# Editing a minibinder against probable nucleoredoxin 1-2

The starting design is a 78-residue minibinder that rests its first and third helices against probable nucleoredoxin 1-2 from Diprioninae, covering a patch of strands and a neighbouring helix. All structures and outcomes described here are computed, and none has been measured.

Target sequence: MDMLRGQVVINHKYEAFLANDIINDVQFVLYYFSASWCPPCETFLPLMKRLAEEISRRKLLMQIFYVPSDHDQDEMFESFSKNHGQWFAVPVGPVTAKIRNKYHVHSIPTLIVVAKDGHLVTRIGRRELEEHGVGVLLLWFPDLDEESPGT

Starting design: MSEFTPENKKEAAELYGGIVDRRVRKSKDPEYIRELKKHRSKISELANDPDGDAEDFERAIKALAKFITKHEEKEAAQ

The two are predicted to dock like this:
């Protein structure tokens, strides 16, 4: 999560946020590595949308950050606004490269889940989401059956 | 609470500059172009104002974001 601190991010409505404000309010971050030019990413995207809807429906303290491999910033934002779900895009730049390098992401789409304390929940979230659908949330977060007020 | 530093305001203004410039290049609607440039100018002015209110900056970026979103919805409905 610390790599996002100080970063300006954009939501699907072109609203800018400080990533700090978003990550301070969650217990987990989901790094979605993708690109607008990537056909397998297009196929995976509906699963990400269903996951985001379930996170929202359950009011889970989790947020998705799109980490683009796109080269053109403004083409990326336009495609993101049209095609993605209700989450945040990290601008094309050094921060996206740092995140990719830290988690050794060499192919897309890739889904990495990290806890607030920095521990890695999963490096293979794409496969797990493909296998389990939104039920994957119980695999990643076994404590979800205990209701927590949104802290 | 958002705490845009002066550097973060300049970063955000730069991102919106690119977003506006792309739409200006693609649009054939003179009124849309004029309004985009007006919003961009307001954001840039507020980002470079060291005494500026952070709430004014936040309102300005939300106004541009809303303007773009509504225009794109109208185009999709045509």
């Amino acid at each position: 999560m610390d790599m996002l601190r100080g970063q300006v991010v954009i939501n699907h409505k072109y609203e800018a946020f400080l990533a700090n404000d978003i990550i301070n309010d969650v217990q987990f971050v989901l790094y979605y590595f993708s690109a607008s030019w990537c056909p397998p990413c297009e196929t995976f995207l509906p699963l990400m949308k269903r996951l985001a809807e379930e996170i929202s429906r359950r009011k889970l303290l989790m947020q998705i950050f799109y980490v683009p491999s796109d080269h053109d910033q403004d083409e990326m934002f336009e495609s993101f606004s049209k095609n993605h779900g209700q989450w945040f895009a990290v601008p094309v730049g050094p921060v996206t490269a740092k995140i990719r390098n830290k988690y050794h992401v060499h192919s897309i789409p890739t889904l990495i889940v990290v806890a607030k304390d920095g521990h890695l929940v999963t490096r293979i979230g794409r496969r797990e989401l493909e296998e389990h659908g939104v039920g994957v949330l119980l695999l990643w977060f076994p404590d979800l059956d205990e209701e927590s007020p949104g802290t | 609470m958002s705490e845009f530093t002066p550097e973060n305001k300049k970063e955000a203004a730069e991102l919106y500059g690119g977003i506006v410039d792309r739409r200006v290049r693609k649009s054939k609607d003179p009124e849309y172009i004029r309004e985009l440039k007006k919003h961009r100018s307001k954001i840039s002015e507020l980002a470079n104002d060291p005494d500026g209110d952070a709430e004014d900056f936040e309102r300005a970026i939300k106004a541009l974001a809303k303007f773009i979103t509504k225009h794109e919805e109208k185009e999709a409905a045509q």

Binder helix 1 supplies most of the interface. Its Leu15 lies against target Val8, Ile10, Phe77 and Pro91, its Tyr16 hydrogen-bonds to the backbone of target Tyr14 and Ala16, and its Arg22 and Lys26 form salt bridges with target Glu78. From helix 3, binder Ala65 and Ile68 meet target Tyr14, while Ser2 in the binder's N-terminal loop hydrogen-bonds to target Asp21.

Each step edits the template, the best design up to that point, and is compared with it.

## Step 1: p.Met1Asn and p.Glu11Thr

Binder Met1, in the terminal loop, grazes target Asp21, and binder Glu11, in helix 1, only just reaches target Gly6 and Val8. In the prediction, the double mutant looks like an improvement, and it becomes the template.

Binder Asn1 remains peripheral, but Thr11 now sits against target Val8. Elsewhere, binder Phe4 leaves target Ala16 and Phe17, and binder Ile19 loses its backbone hydrogen bond to target Asp74. Threonine's methyl group may suit a valine neighbour better than a carboxylate does, although neither edit is tested alone.

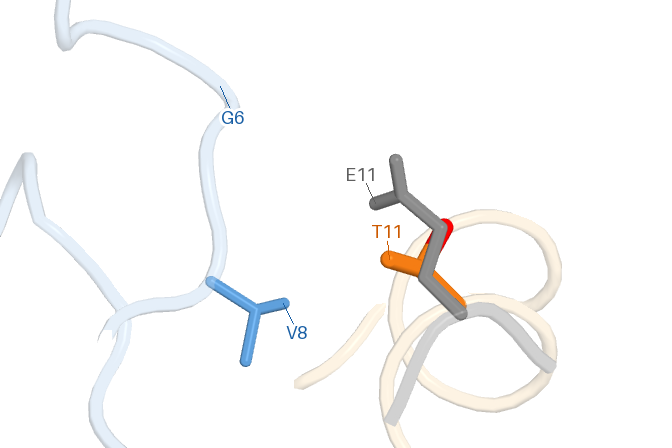
The p.Glu11Thr edit beside target Gly6 and Val8, with the old side chain gray, the new one orange and target residues blue. These views use one predicted model apiece and draw its polar contacts as dashes; a bond that most other predictions lack is treated as absent in the text.

## Step 2: p.Phe4Ile and p.Thr11Val

Phe4 in the binder's loop rests on target Leu18, and binder Thr11 on target Val8. With both edits, the binder is predicted to bind far more weakly than the template, which is kept.

The variant cannot be placed reliably on the target, so no contacts are available to explain the loss or assign it to either edit.

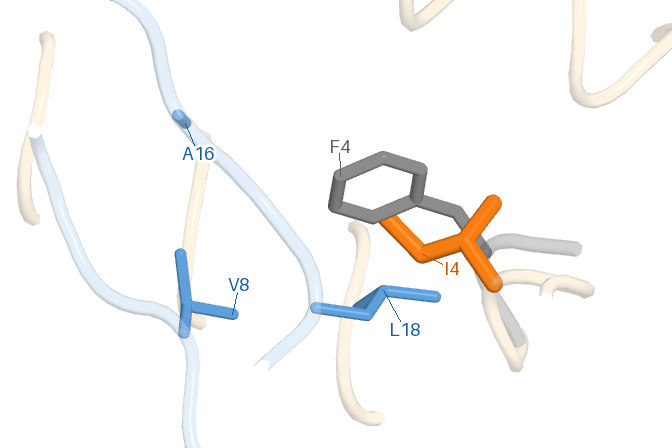
The p.Phe4Ile edit laid onto the template's pose, with target Val8, Ala16 and Leu18.

## Step 3: p.Tyr16His

Binder Tyr16, in helix 1, lies against target Tyr14 and Ala16 and hydrogen-bonds to their backbone. Histidine here lowers predicted affinity sharply and is not carried forward.

No dependable binding pose emerges. Histidine is aromatic and can form hydrogen bonds, but it is shorter than tyrosine and probably cannot reproduce the same fit to the target strand.

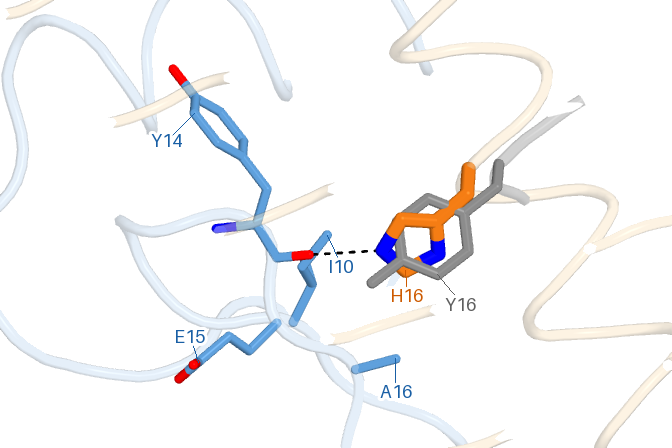
The p.Tyr16His edit with target Ile10, Tyr14, Glu15 and Ala16.

## Step 4: p.Tyr16Arg

Arginine replaces the same binder tyrosine, the partner of target Tyr14 and Ala16. Modelled affinity for the target worsens greatly, and the template stands.

The binder's placement is again uncertain. Arginine has ample reach and hydrogen-bond donors, which suggests that these alone do not substitute for a neutral ring tipped with a hydroxyl.

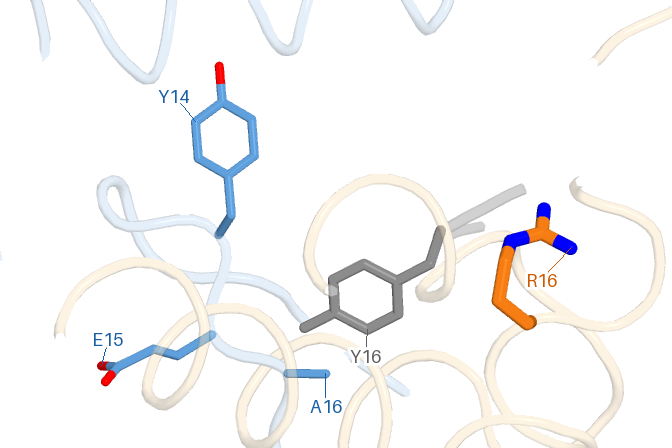
The p.Tyr16Arg edit laid onto the template's pose, with target Tyr14, Glu15 and Ala16.

## Step 5: p.Ile68Trp

Binder Ile68, in helix 3, leans on target Tyr14. The tryptophan mutant looks like a large setback in the prediction and is dropped.

The model finds no convincing arrangement for the complex. Binder side chains already surround target Tyr14, so the bulky indole may simply lack room.

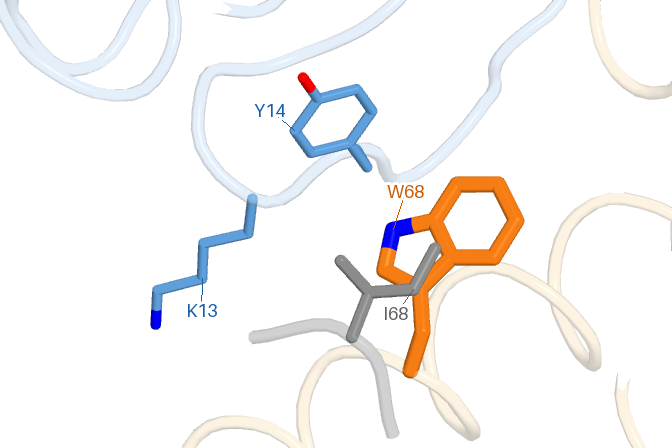
The p.Ile68Trp edit with target Lys13 and Tyr14.

## Step 6: p.Phe4Ile and p.Ala65Met

Binder Phe4 touches target Leu18, while binder Ala65, in helix 3, fits against target Tyr14 and Glu15. This variant is expected to bind much more weakly than the template, and neither edit is kept.

Its pose is unresolved. Methionine could crowd a space suited to alanine, but p.Phe4Ile also features in the loss at step 2, so either edit could be responsible.

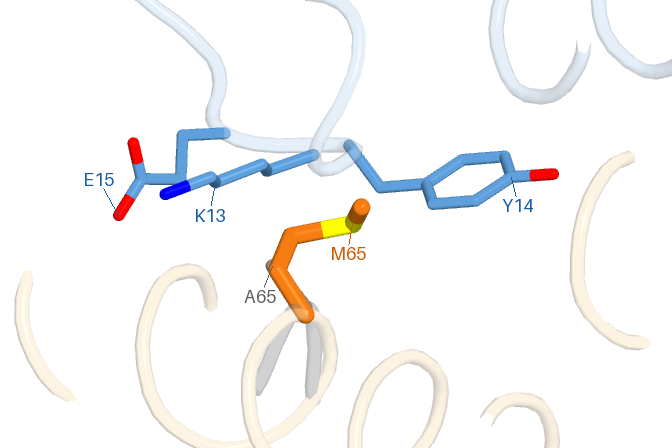
The p.Ala65Met edit laid onto the template's pose, with target Lys13, Tyr14 and Glu15.

## Step 7: p.Phe4Ala

This edit removes the ring with which binder Phe4 meets target Leu18. It leaves predicted affinity about unchanged, and the template retains phenylalanine.

The binder adopts a different pose, in which its Ala4 brushes target Pro94. The ring thus appears dispensable for predicted affinity, though it may help select the original pose. Its absence alone is unlikely to explain steps 2 and 6.

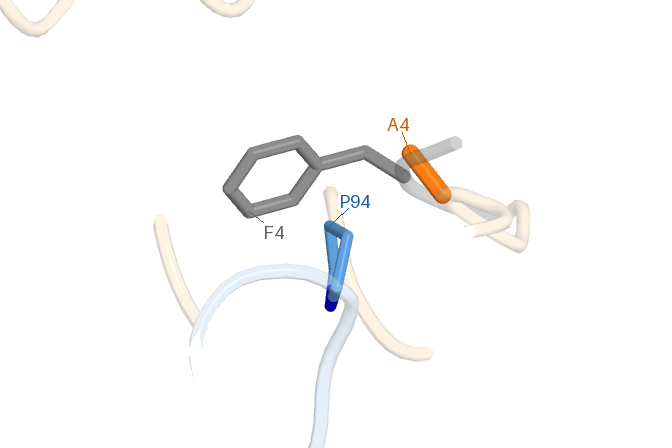
The p.Phe4Ala edit near target Pro94, with the old binder laid onto the new pose.

## Step 8: p.Asn8Gln

Binder Asn8, early in helix 1, contacts target Val8 and Leu18. With glutamine, computed affinity for the target improves, and this variant becomes the template.

Binder Gln8 keeps those contacts and hydrogen-bonds to the backbone of target Gly6, a bond that asparagine makes in the starting design but not after step 1. The extra methylene probably brings the amide within easier reach. Binder Phe4 also gains contact with target Val8 and Ala16, while binder Leu15 loses target Val8.

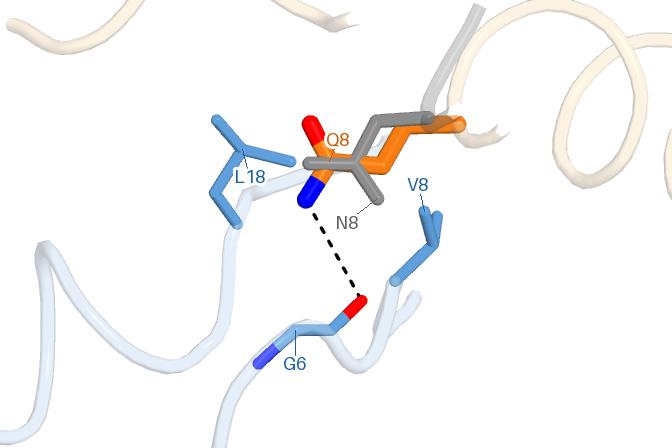
The p.Asn8Gln edit with target Gly6, Val8 and Leu18.

## Step 9: p.Leu15Gly and p.Tyr16Met

In helix 1, binder Leu15 covers target Ile10, Phe77 and Pro91, and binder Tyr16 bonds to the backbone of target Tyr14 and Ala16. As modelled, the double mutant looks like a major loss and is set aside.

The pose changes. Binder Gly15 has no lasting target contact, and Met16 lies on target Val8 and Ala16 without tyrosine's hydrogen bonds. Lost hydrophobic cover, lost polar anchoring and glycine's tendency to loosen helices could all contribute.

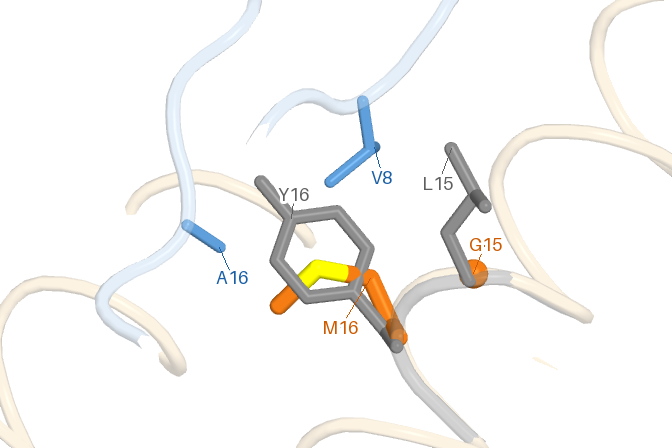
The p.Leu15Gly and p.Tyr16Met edits with target Val8 and Ala16, the old binder laid onto the new pose.

## Step 10: p.Asn1Tyr and p.Glu72Phe

Binder Asn1 skims target Asp21, while binder Glu72, in helix 3, touches and hydrogen-bonds to target Tyr14. The edited binder is predicted to bind far more weakly, so the template is unchanged.

Binder Tyr1 settles against target Asp21, Phe72 meets target Lys82 in place of Tyr14, and binder Arg23 no longer lies against that tyrosine. Disruption around target Tyr14 is a plausible cause, although the terminal edit cannot be excluded.

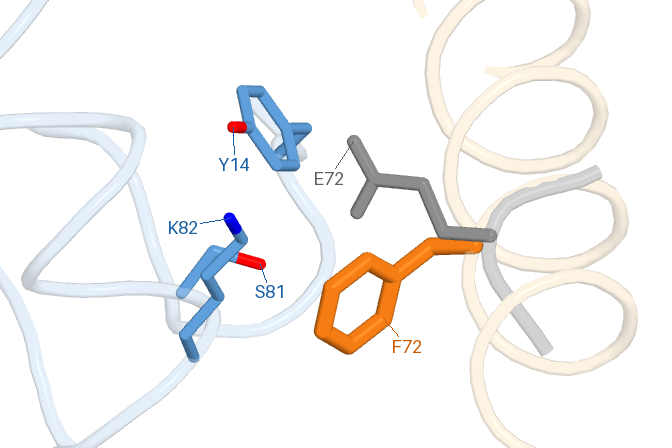
The p.Glu72Phe edit with target Tyr14, Ser81 and Lys82.

## Step 11: p.Leu15Ile and p.Tyr16Val

Beta-branched residues replace binder Leu15, which contacts target Ile10, Phe77 and Pro91, and binder Tyr16, which engages target Tyr14 and Ala16. Together they lower predicted affinity steeply, and the variant is discarded.

In a different pose, binder Ile15 touches target Val8 and Pro91, and binder Val16 finds no consistent partner. Valine's side chain cannot hydrogen-bond, and the result resembles the earlier tyrosine replacements, but this step does not separate the edits.

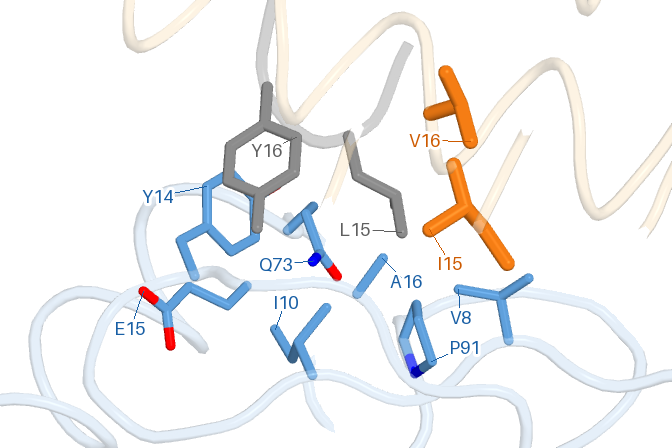
The p.Leu15Ile and p.Tyr16Val edits with target residues including Val8, Tyr14, Ala16 and Pro91.

## Step 12: p.Leu15Ile and p.Gly18Val

Binder Leu15 sits on target Ile10, Phe77 and Pro91, and binder Gly18, a helical turn along, scarcely reaches target Asp74. Predicted affinity for the target improves, and both edits enter the template.

Binder Ile15 keeps leucine's partners and adds target Val8, while binder Val18 lies against target Gln73 and Asp74. Binder Arg22 and Arg25 gain salt bridges to that aspartate. Valine plausibly fills a gap left by glycine, though the credit belongs to the pair. Isoleucine's tolerance here points to p.Tyr16Val as the likelier problem in step 11.

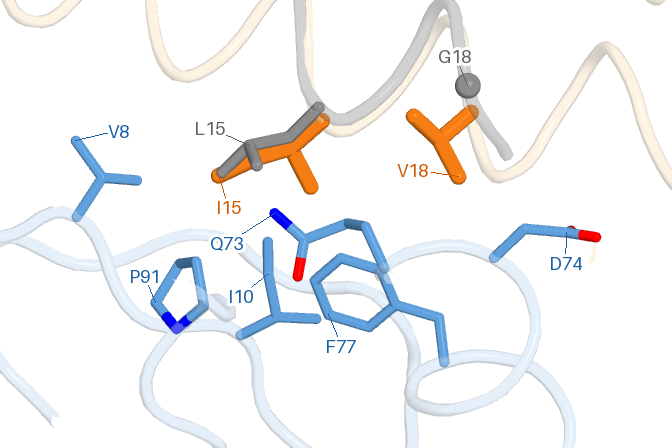
The p.Leu15Ile and p.Gly18Val edits with target Val8, Ile10, Gln73, Asp74, Phe77 and Pro91.

## Step 13: p.Asn1His and p.Thr11Val

Binder Asn1 is in marginal contact with target Asp21, and binder Thr11 rests on target Val8. The mutant looks level with the template in the prediction and is not adopted.

Both new residues reproduce the old contacts. Valine resembles threonine in shape, so the hydroxyl at binder position 11 seems unnecessary. This casts suspicion on p.Phe4Ile in step 2, albeit on a different template.

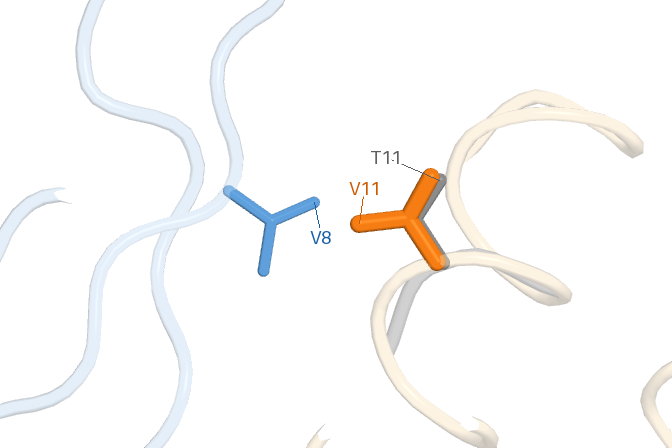
The p.Thr11Val edit beside target Val8.

## Step 14: p.Arg22Glu and p.Glu72Asp

Binder Arg22, in helix 1, forms salt bridges with target Asp74 and Glu78, and binder Glu72 hydrogen-bonds to target Tyr14. This variant is expected to bind more weakly than the template and is not kept.

Binder Glu22 still touches target Asp74 but puts a negative charge near target Glu78. The shorter binder Asp72 hardly reaches target Tyr14, and binder Arg23 stops resting on that residue. Repulsion and the lost polar bonds may each play a part.

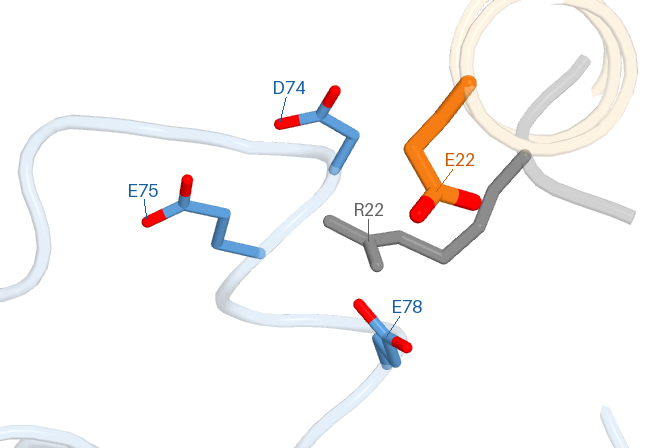
The p.Arg22Glu edit with target Asp74, Glu75 and Glu78.

## Step 15: p.Ile19Asp and p.Thr69Asn

Binder Ile19, in helix 1, contacts target Tyr14 and Phe77, and binder Thr69, in helix 3, hydrogen-bonds to the backbone of target Lys13. The edits reduce modelled affinity greatly, leaving the template in place.

Binder Asp19 keeps only target Tyr14, and binder Asn69 merely grazes target Lys13. Binder Tyr16 gains target Glu15, but binder Ile15 loses target Phe77, and binder Phe4 loses target Val8 and Ala16. A carboxylate among aromatic rings is probably costly, and the missing hydrogen bond may add to the penalty.

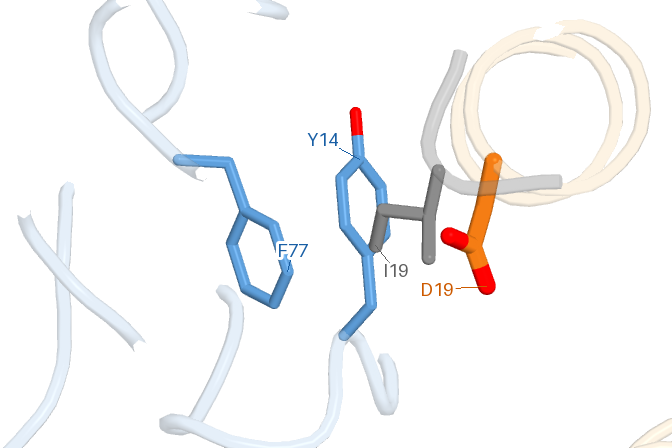
The p.Ile19Asp edit with target Tyr14 and Phe77.

## Step 16: p.Tyr16Arg and p.Val18Ile

Binder Tyr16 bonds to the backbone of target Tyr14 and Ala16, and binder Val18 meets target Gln73 and Asp74. Computed affinity for the target worsens severely, and neither edit is retained.

Binder Ile18 preserves valine's contacts, while Arg16 keeps the backbone bond to target Tyr14 but only touches target Ala16. The pose shifts, and binder Ser2, Thr69 and Glu72 lose hydrogen bonds to the target. Together with step 4, this suggests that the tyrosine helps position the whole binder.

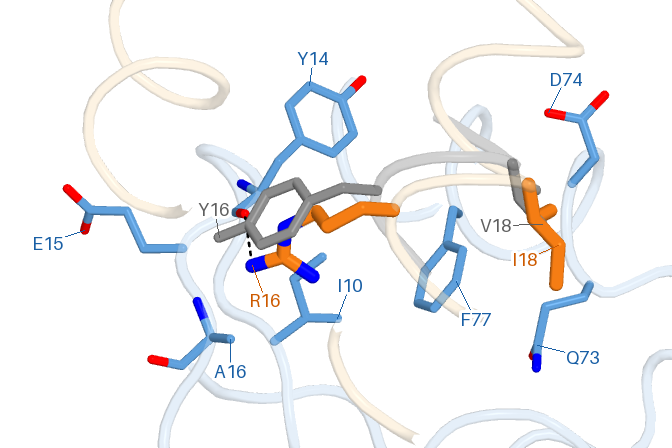
The p.Tyr16Arg and p.Val18Ile edits with target residues including Tyr14, Ala16, Gln73 and Asp74.

## Step 17: p.Asn1Asp

Binder Asn1 lies at the fringe of the interface, just touching target Asp21. The aspartate mutant looks about equal in predicted affinity, and the template stays.

Binder Asp1 makes equally faint contact, probably too little for the like charges to matter.

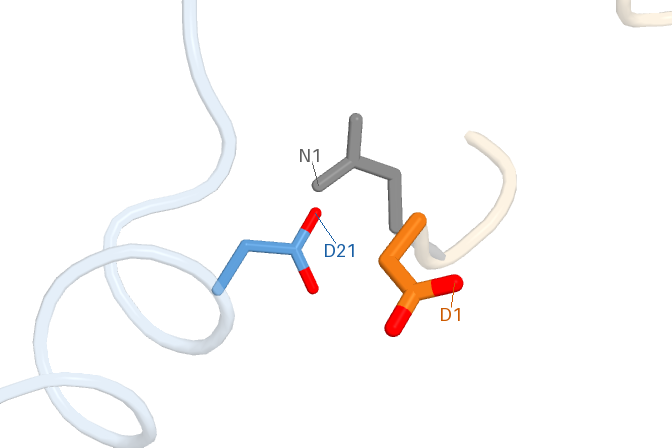
The p.Asn1Asp edit near target Asp21.

## The design with p.Met1Asn, p.Asn8Gln, p.Glu11Thr, p.Leu15Ile and p.Gly18Val

The best design is the template from step 12, which also carries the edits of steps 1 and 8. It is predicted to be far better than the starting design, and its interface is modelled with confidence.

Final design: NSEFTPEQKKTAAEIYGVIVDRRVRKSKDPEYIRELKKHRSKISELANDPDGDAEDFERAIKALAKFITKHEEKEAAQ

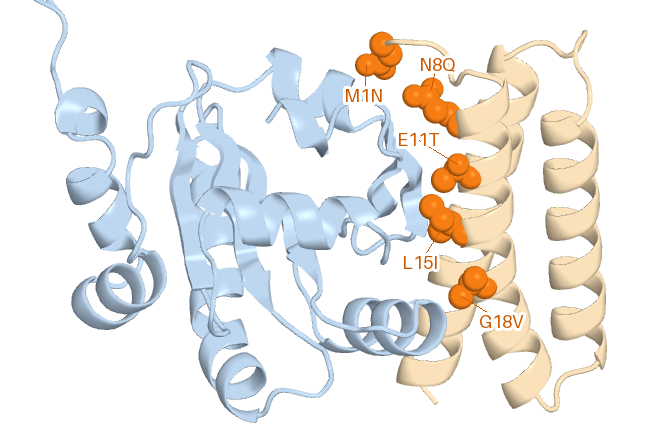
The final complex, with the target pale blue, the binder pale orange and side chains that differ from the start as orange spheres.

## What this target wants from a binder

The predictions most consistently favor tyrosine at binder position 16, bonded to the backbone of target Tyr14 and Ala16. Every variant lacking it fares far worse. Beside it, they favor aliphatic side chains at binder positions 15 and 19, covering target Val8, Ile10, Tyr14, Phe77 and Pro91.

Along helix 1, they favor glutamine at position 8 to reach the backbone of target Gly6. On the evidence of paired edits, they also favor threonine or valine at binder position 11, valine at 18, and arginine at 22 facing target Asp74 and Glu78. In helix 3, they favor keeping binder Ala65, Ile68, Thr69 and Glu72 around target Lys13 and Tyr14, although only Ile68 is edited alone.

The predictions argue against extra bulk beside target Tyr14, acidic residues at binder positions 19 and 22, glycine at 15 and probably isoleucine at 4, with the caution that most of these edits come in pairs. Binder position 1 accepts asparagine, histidine or aspartate and appears to contribute little.